# Reading an antibody interface with MopA

Our target is the molybdenum-pterin-binding protein MopA: MTRTRHERPTFQLRLVADRDVVLGPGKIDLLAAIAREGSITAASRALNMSYKKAWQLIETMNRHFPSEVIATSTGGSTRGGAELTSLGEELLARYRAIERRLDPEACDDARALLALMAGEA

Our starting antibody Fv, with each chain numbered sequentially, is: VH: QVQLVQSGAEVKKPGASVKVSCKASGYTFTDYFINWMRQAPGQGLEWMGWIFVGVGLTTYADKFQGRVTFTLDTSISTAYMELSRLRSDDTAVYYCARPLLPYAPGTGFAIWGQGTLVTVSS VL: DVVMTQSPLSLPVTLGQPASISCRSSQSLLKYLGKTFLHWYLQKPGQSPQLLIYEASNRASGVPDRFSGSGSGTDFTLKISRVEAEDVGVYYCMQSERSPRTFGQGTKLEIK

Predicted complex (target, then binder):
């Protein structure tokens, strides 16, 4: 891995309930990877996480919503396939929308807070 | 007014590719999914997949996986569908459509493009 | 895939009479937040499909009140209380809960 230019500071979003992190960057990245890759195995590999960890994240989300966030197929057209349910798709879309609104390029208060951190204006 | 305007009819030979455009106006393009469907002559509607414009995330129906690609040019509020390795049974009218609500892919498709006829013949 | 089965496939109706179209899904269309992701479209001759009913029972903007939708789980119905000449076309149900989105085969409504 070559060194990149300085990353811009960003805000991270977490939805917390019952002492769980219900949604956060890791869980949303997993949903996006499942949508892209079409399987939990491929998605977990793309994110450099274990299959077991990926399922733990999915189960945490499933406990906090009225239906499953992913659907799996057994014996379908692709073996071991997985995809987002409509609930999973909406969670991903709305979470990303909130993230965009918190981006310093789109939010004056976020930009101002980051400027205070640097001590340089 | 909210509308989706598609590119014109295309005639292609087997093995070629086609790229259909879908230009959006009257709403915030990046807040919505765009779905693609097709309809063979005299047949029903078939869903091909969606793209979430805000981040460019795509899902393709298995039947089209490996042959279809959805892309965007957000500077001109336009979505594209490209289908490669065309066969005669790809002859259809291709539609883009937007769901009723932003961020909500499970709502009905409230806005449809006018359709683009793609004819594949040797 | 969730299979959507419509009946009848052909529906000749006398002008002014009621019409009813059935749509059955191969899996229960379960919902969150009270929403059922089952939708109805009309495709008039030579036109793009247009949304009639969304989420099983809600009329889309501009749709006359003679159209109504009902049902839950696996069984859904579209009703037209008094068929008019402009109602001619093909009616499709669609589920959007699962990928791929799937349409019924279509019901062709015509005036006899």
């Amino acid at each position: 891995m070559t060194r990149t230019r300085h990353e811009r500071p960003t805000f991270q979003l977490r939805l917390v309930a019952d002492r769980d992190v219900v949604l956060g960057p890791g869980k949303i990245d997993l949903l996006a990877a499942i949508a892209r890759e079409g399987s939990i195995t491929a998605a977990s590999r793309a994110l450099n996480m274990s299959y077991k960890k990926a399922w733990q994240l999915i189960e945490t989300m499933n406990r906090h919503f009225p239906s499953e966030v992913i659907a799996t197929s057994t014996g379908g057209s692709t073996r071991g396939g997985a995809e987002l349910t409509s609930l999973g798709e909406e969670l991903l879309a709305r979470y990303r929308a909130i993230e965009r609104r918190l981006d310093p390029e789109a939010c004056d208060d976020a930009r101002a807070l980051l400027a205070l951190m640097a001590g340089e204006a | 007014q909210v509308q989706l305007v598609q590119s014109g009819a295309e005639v292609k030979k087997p093995g070629a590719s086609v790229k259909v455009s879908c230009k959006a106006s009257g709403y915030t393009f990046t807040d919505y999914f765009i779905n693609w469907m097709r309809q063979a002559p005299g047949q029903g509607l078939e869903w091909m997949g969606w793209i979430f414009v805000g981040v460019g995330l795509t899902t393709y129906a298995d039947k089209f996986q490996g042959r279809v690609t959805f892309t965007l040019d957000t500077s001109i509020s336009t979505a594209y569908m490209e289908l490669s390795r065309l066969r005669s049974d790809d002859t259809a009218v291709y539609y883009c459509a937007r769901p009723l609500l932003p961020y909500a892919p499970g709502t009905g498709f409230a806005i449809w493009g006018q359709g683009t006829l793609v004819t594949v013949s040797s | 895939d969730v299979v959507m089965t419509q009946s009848p496939l052909s529906l000749p109706v006398t002008l002014g009479q009621p019409a009813s179209i059935s749509c059955r899904s191969s899996q229960s269309l379960l919902k969150y937040l009270g929403k059922t992701f089952l939708h109805w479209y009309l495709q008039k001759p030579g036109q793009s499909p247009q949304l009639l009913i969304y989420e099983a029972s809600n009329r889309a903007s501009g749709v006359p009140d003679r159209f109504s939708g009902s049902g839950s789980g696996t069984d859904f119905t579209l009703k037209i209380s008094r068929v008019e000449a402009e109602d001619v076309g093909v009616y499709y149900c669609m589920q959007s809960e699962r990928s791929p989105r799937t349409f019924g085969q279509g019901t062709k409504l015509e005036i006899k």

Every structure and binding outcome here is a computed prediction, with no experimental measurement behind it.

## The heavy chain near target Ser86 and Glu89

We begin with heavy-chain glycine 106 to aspartate, and scoring it suggests poorer binding to the target. This CDR-H3 glycine only grazes target Ser86, and with aspartate we get no reliable pose. Perhaps there is little room for a side chain, or nearby target Glu90 repels the charge. We keep glycine.

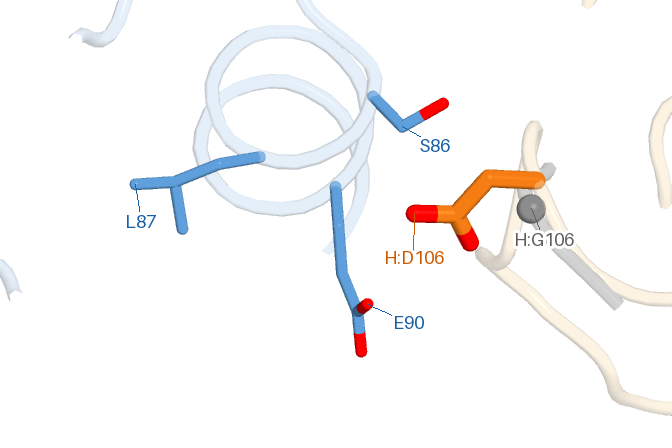
Heavy-chain glycine 106 to aspartate, overlaid on the earlier pose, with the old residue gray, the new one orange, and target Ser86, Leu87 and Glu90 blue. Here and below, any dashes link polar atoms that lie close in one sampled model; a bond that most other predictions lack is treated as absent in the text.

Should the binder carry heavy-chain tryptophan 50 to tyrosine, its affinity is predicted to fall. In CDR-H2, tryptophan both rests against target Glu89 and hydrogen-bonds to it. The tyrosine design cannot be placed with confidence, so we can only infer that its smaller ring struggles to do both jobs. Tryptophan stays.

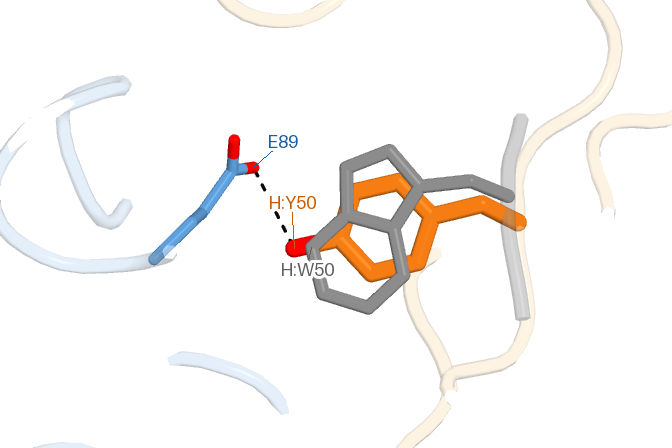
Heavy-chain tryptophan 50 to tyrosine, beside target Glu89.

## Around target Arg100

Now take heavy-chain glycine 54 to glutamate together with light-chain glutamate 97 to threonine. Predicted affinity: diminished versus the best design so far, which is still our start. The CDR-H2 glycine brushes target Arg100, while the CDR-L3 glutamate hydrogen-bonds through its backbone to target Ser86. With both changed and the new pose uncertain, we cannot assign blame, and neither mutation goes forward.

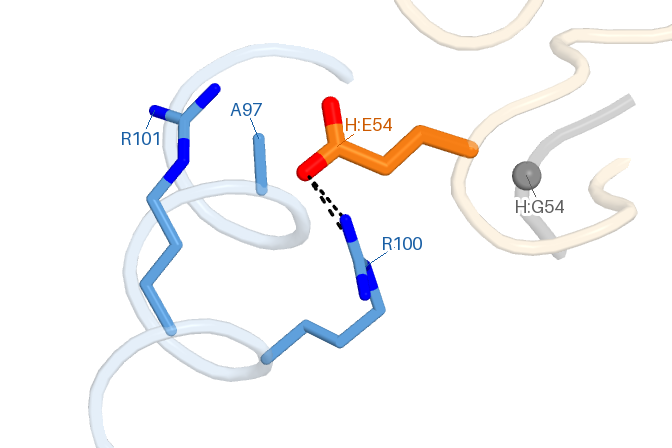
Heavy-chain glycine 54 to glutamate, with target Ala97, Arg100 and Arg101.

Scoring heavy-chain glycine 54 to leucine suggests far better binding. Where glycine hardly reaches the target, leucine lies against its Arg96 and Arg100. Remember that arginine has a hydrocarbon stem beneath its charged tip, which probably suits leucine. Nearby, heavy-chain Phe52 gains contact with target Leu92 and Arg96, and heavy-chain Thr59 hydrogen-bonds to the backbone of target Ala35, although heavy-chain Pro105 loses touch with target Glu90. This becomes the best design so far.

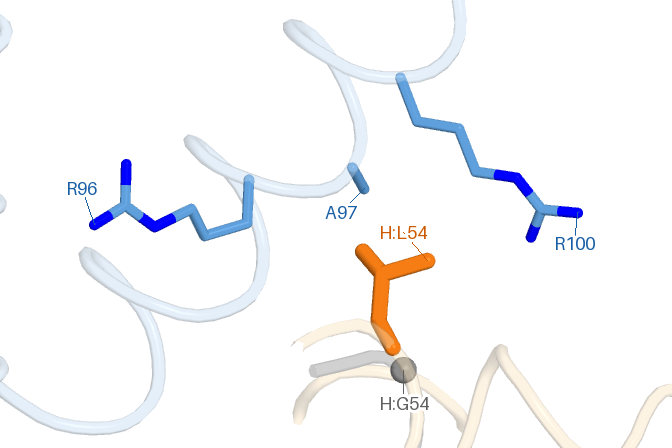
Heavy-chain glycine 54 to leucine, with target Arg96, Ala97 and Arg100.

## The light chain at target Pro66 and Leu87

With light-chain tyrosine 32 to tryptophan, affinity is expected to hold about steady. Either ring in CDR-L1 covers target Pro66 and Leu87. Tryptophan gives up tyrosine's contact with target Ser86 and its hydrogen bond to Glu90, and light-chain Ser96 loses a backbone bond to target Ser86. The broader ring may compensate, but we stay with tyrosine.

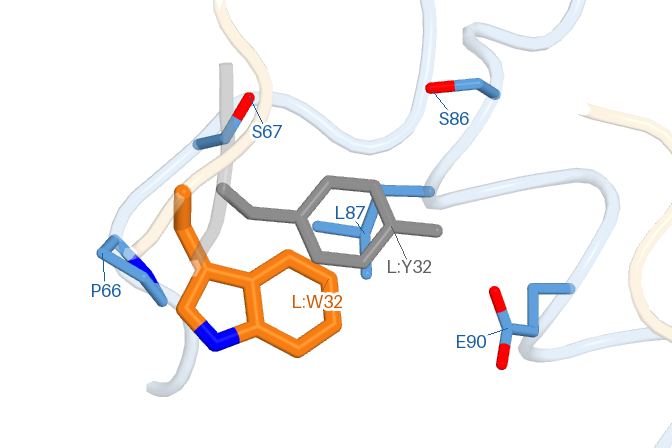
Light-chain tyrosine 32 to tryptophan, among target Pro66, Ser67, Ser86, Leu87 and Glu90.

## CDR-H2 along target Arg96

Where does heavy-chain valine 55 to aspartate leave us? Predicted affinity improves over the best design so far. Valine simply leans on target Arg96, whereas aspartate forms a salt bridge with it. That charge pairing seems to outweigh the loss of the backbone hydrogen bond from light-chain Ser96 to target Ser86. We carry aspartate forward.

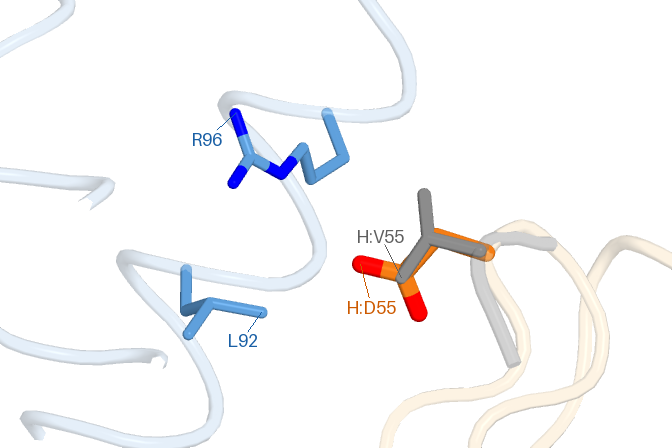
Heavy-chain valine 55 to aspartate, with target Leu92 and Arg96.

Modelling heavy-chain leucine 54 to glutamine suggests poorer binding. Both side chains lie against target Arg96 and Arg100. Elsewhere, heavy-chain Asp31 gains a salt bridge to target Arg100, and light-chain Arg98 loses one to target Glu83. Those contacts alone do not explain the drop, though a polar amide may suit the arginine stems less well. Leucine remains.

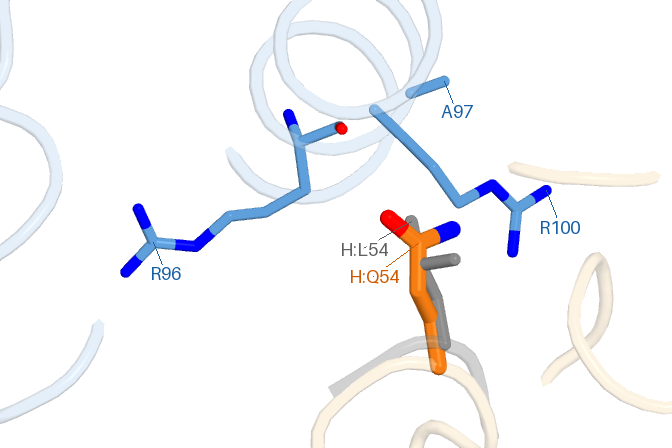
Heavy-chain leucine 54 to glutamine, with target Arg96, Ala97 and Arg100.

## CDR-H3 and CDR-L3

Should we change heavy-chain proline 105 to tyrosine, predicted affinity falls sharply. Proline sits against target Glu89, and the tyrosine design yields no trustworthy pose. Proline is compact and restrains the backbone, so tyrosine could crowd the interface, loosen CDR-H3, or both. We keep proline.

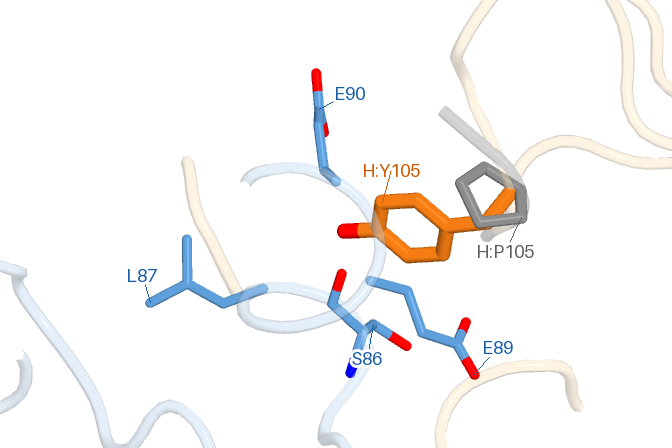
Heavy-chain proline 105 to tyrosine, with target Ser86, Leu87, Glu89 and Glu90.

Next comes heavy-chain alanine 104 to threonine, paired with light-chain proline 100 to arginine. Computed affinity: improved over the best design so far. Alanine only skims target Glu90 and Arg94, while threonine hydrogen-bonds to Arg94. Proline scarcely meets target Glu83, while arginine presses against it, forms a salt bridge and adds a backbone hydrogen bond. Notice that arginine has the backbone NH that proline lacks.

Next door, light-chain Ser99 gains packing and a backbone bond with target Leu84, plus a hydrogen bond to target Glu89. Light-chain Arg98 loses its salt bridge to target Glu83. Both mutations go forward, and we cannot divide the credit.

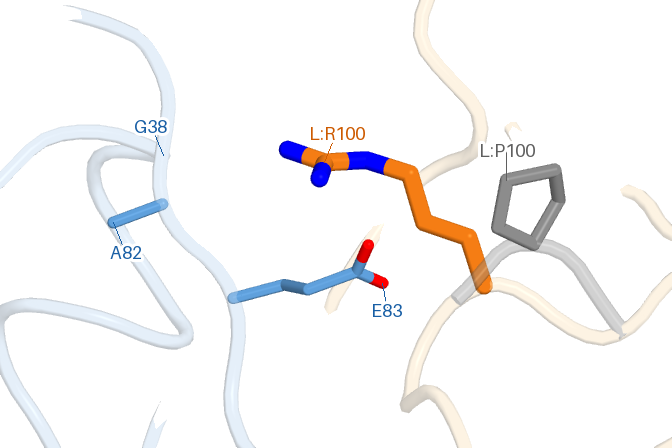
Light-chain proline 100 to arginine, with target Gly38, Ala82 and Glu83.

## Aromatic rings on the target helix

Scoring heavy-chain tyrosine 103 to tryptophan suggests essentially unchanged binding. Either ring in CDR-H3 lies across target Ala93, Arg94 and Ala97, so tyrosine apparently covers this patch well enough. Heavy-chain Leu54 gains a backbone hydrogen bond to target Arg100, while heavy-chain Leu57 slips off target Ala35. We retain tyrosine.

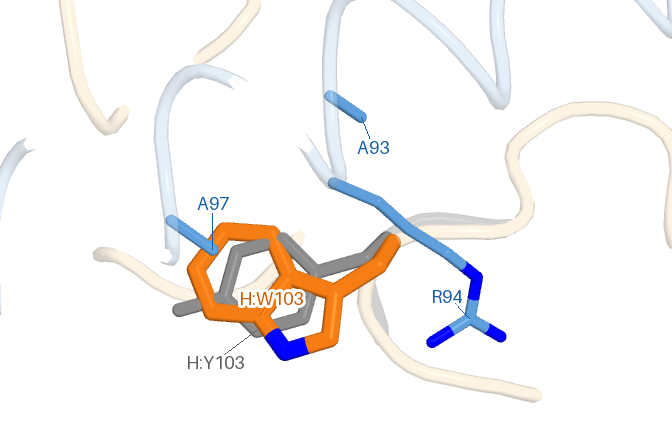
Heavy-chain tyrosine 103 to tryptophan, with target Ala93, Arg94 and Ala97.

Should the heavy chain carry both tryptophan 50 to arginine and phenylalanine 52 to aspartate, affinity is predicted to fall steeply. Arginine still lies against target Glu89, trading tryptophan's hydrogen bond for a salt bridge. But aspartate finds no lasting partner where phenylalanine covers target Leu92, Ala93 and Arg96. Heavy-chain Leu57 also loses target Ala35 and Leu92, and heavy-chain Tyr103 loses target Ala93. Lost hydrophobic packing is a plausible cause, though neither mutation is tested alone. We leave both behind.

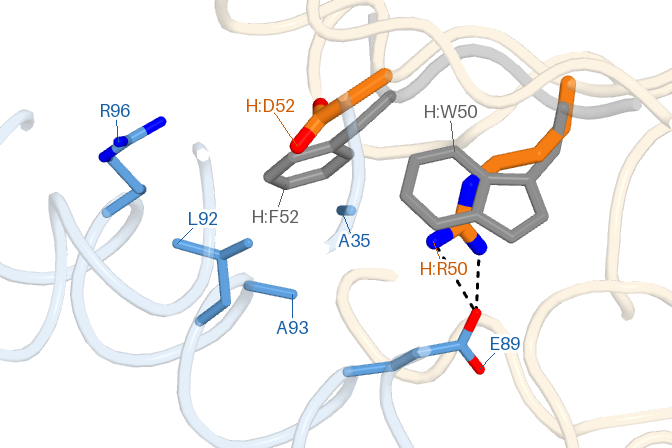
Heavy-chain tryptophan 50 to arginine and phenylalanine 52 to aspartate, with target Ala35, Glu89, Leu92, Ala93 and Arg96.

## CDR-L3 from target Glu83 to Ser86

For light-chain glutamate 97 to tyrosine, predicted affinity is roughly retained. The backbone-to-backbone bond with target Ser86 survives, though glutamate's side-chain bond to it goes. Tyrosine rests on target Thr85 and hydrogen-bonds to target Ser67 and the Glu68 backbone. Heavy-chain Pro105 and Gly106 and light-chain Tyr32 also gain contacts. Why all this brings no clear benefit is not apparent, and glutamate stays.

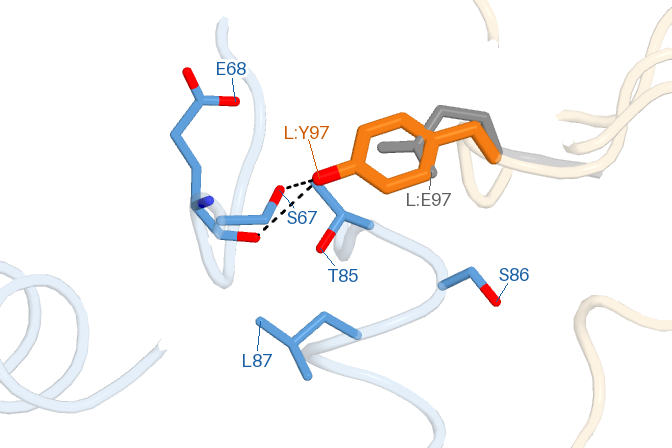
Light-chain glutamate 97 to tyrosine, with target Ser67, Glu68, Thr85, Ser86 and Leu87.

Modelling light-chain serine 99 to tyrosine suggests much poorer binding. Serine nestles against target Leu84, bonds through its backbone to target Glu83 and Leu84, and offers its hydroxyl to target Glu89. Tyrosine merely leans on Glu83, so its bulk probably pries the loop from the target strand. Heavy-chain Phe52 also loses target Arg96, although heavy-chain Leu54 gains a backbone bond to target Arg100. We keep serine.

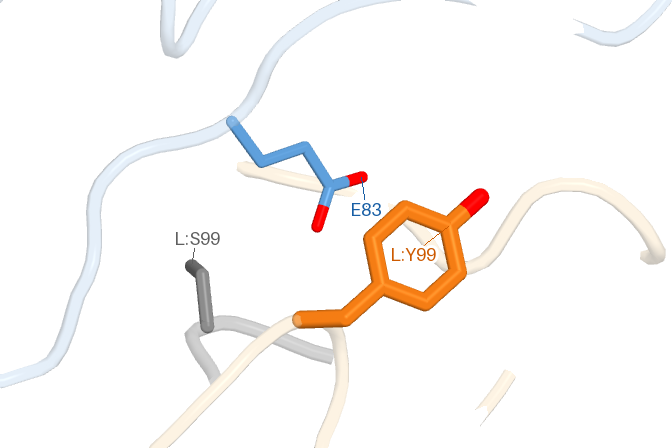
Light-chain serine 99 to tyrosine beside target Glu83, with the old binder overlaid on the new pose.

## The edge near target Ala35

If we change heavy-chain threonine 58 to glycine, affinity is expected to stay about level. Both residues make only glancing contact with target Ala35 and Arg36, so this CDR-H2 side chain seems to contribute little. The best design so far keeps threonine.

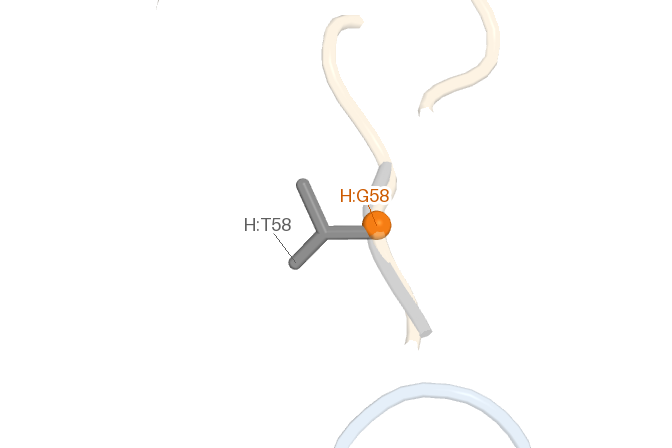
Heavy-chain threonine 58 to glycine, with no target residue near enough to draw.

## What MopA asks of a binder

Our best design overall carries heavy-chain glycine 54 to leucine, valine 55 to aspartate and alanine 104 to threonine, with light-chain proline 100 to arginine. It is predicted to bind far better than the start, through a confidently modelled interface.

Its sequence is: VH: QVQLVQSGAEVKKPGASVKVSCKASGYTFTDYFINWMRQAPGQGLEWMGWIFVLDGLTTYADKFQGRVTFTLDTSISTAYMELSRLRSDDTAVYYCARPLLPYTPGTGFAIWGQGTLVTVSS VL: DVVMTQSPLSLPVTLGQPASISCRSSQSLLKYLGKTFLHWYLQKPGQSPQLLIYEASNRASGVPDRFSGSGSGTDFTLKISRVEAEDVGVYYCMQSERSRRTFGQGTKLEIK

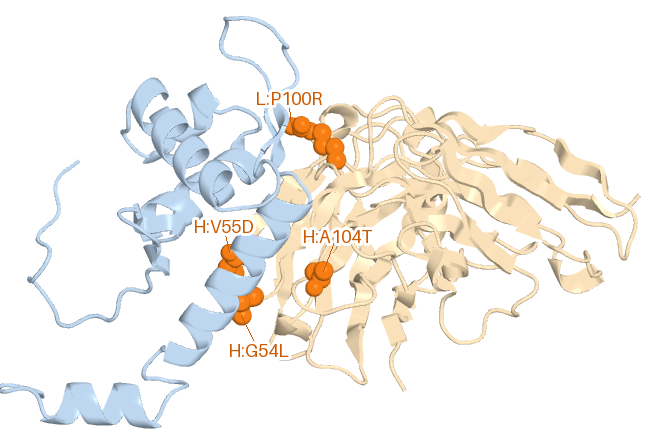
The whole final complex, with MopA pale blue, the binder pale orange, and side chains that differ from the start as orange spheres.

So what do the predictions favor? Along the target helix from Leu92 to Arg100, they favor hydrophobic cover from heavy-chain Phe33, Phe52, Leu54 and Leu57, with tyrosine or tryptophan at heavy-chain 103. Polar partners complete that surface: heavy-chain Asp55 for target Arg96 and, as part of a paired change, heavy-chain Thr104 for target Arg94.

Around target Glu89, the favored design holds heavy-chain Trp50 and compact Pro105, with a salt bridge from light-chain Arg101. At the target's Glu83 and Leu84 strand, it uses backbone hydrogen bonds, a small serine at light-chain 99 and, from that same paired change, arginine at light-chain 100.

The predictions argue against bulky rings at heavy-chain 105 or light-chain 99. On the heavy chain, they also disfavor aspartate at 106, glutamine at 54, tyrosine at 50, and replacing the rings at 50 and 52 together with charges. Light-chain 32 and 97 and heavy-chain 58 tolerate the mutations we have seen, but added contacts alone do not promise higher predicted affinity.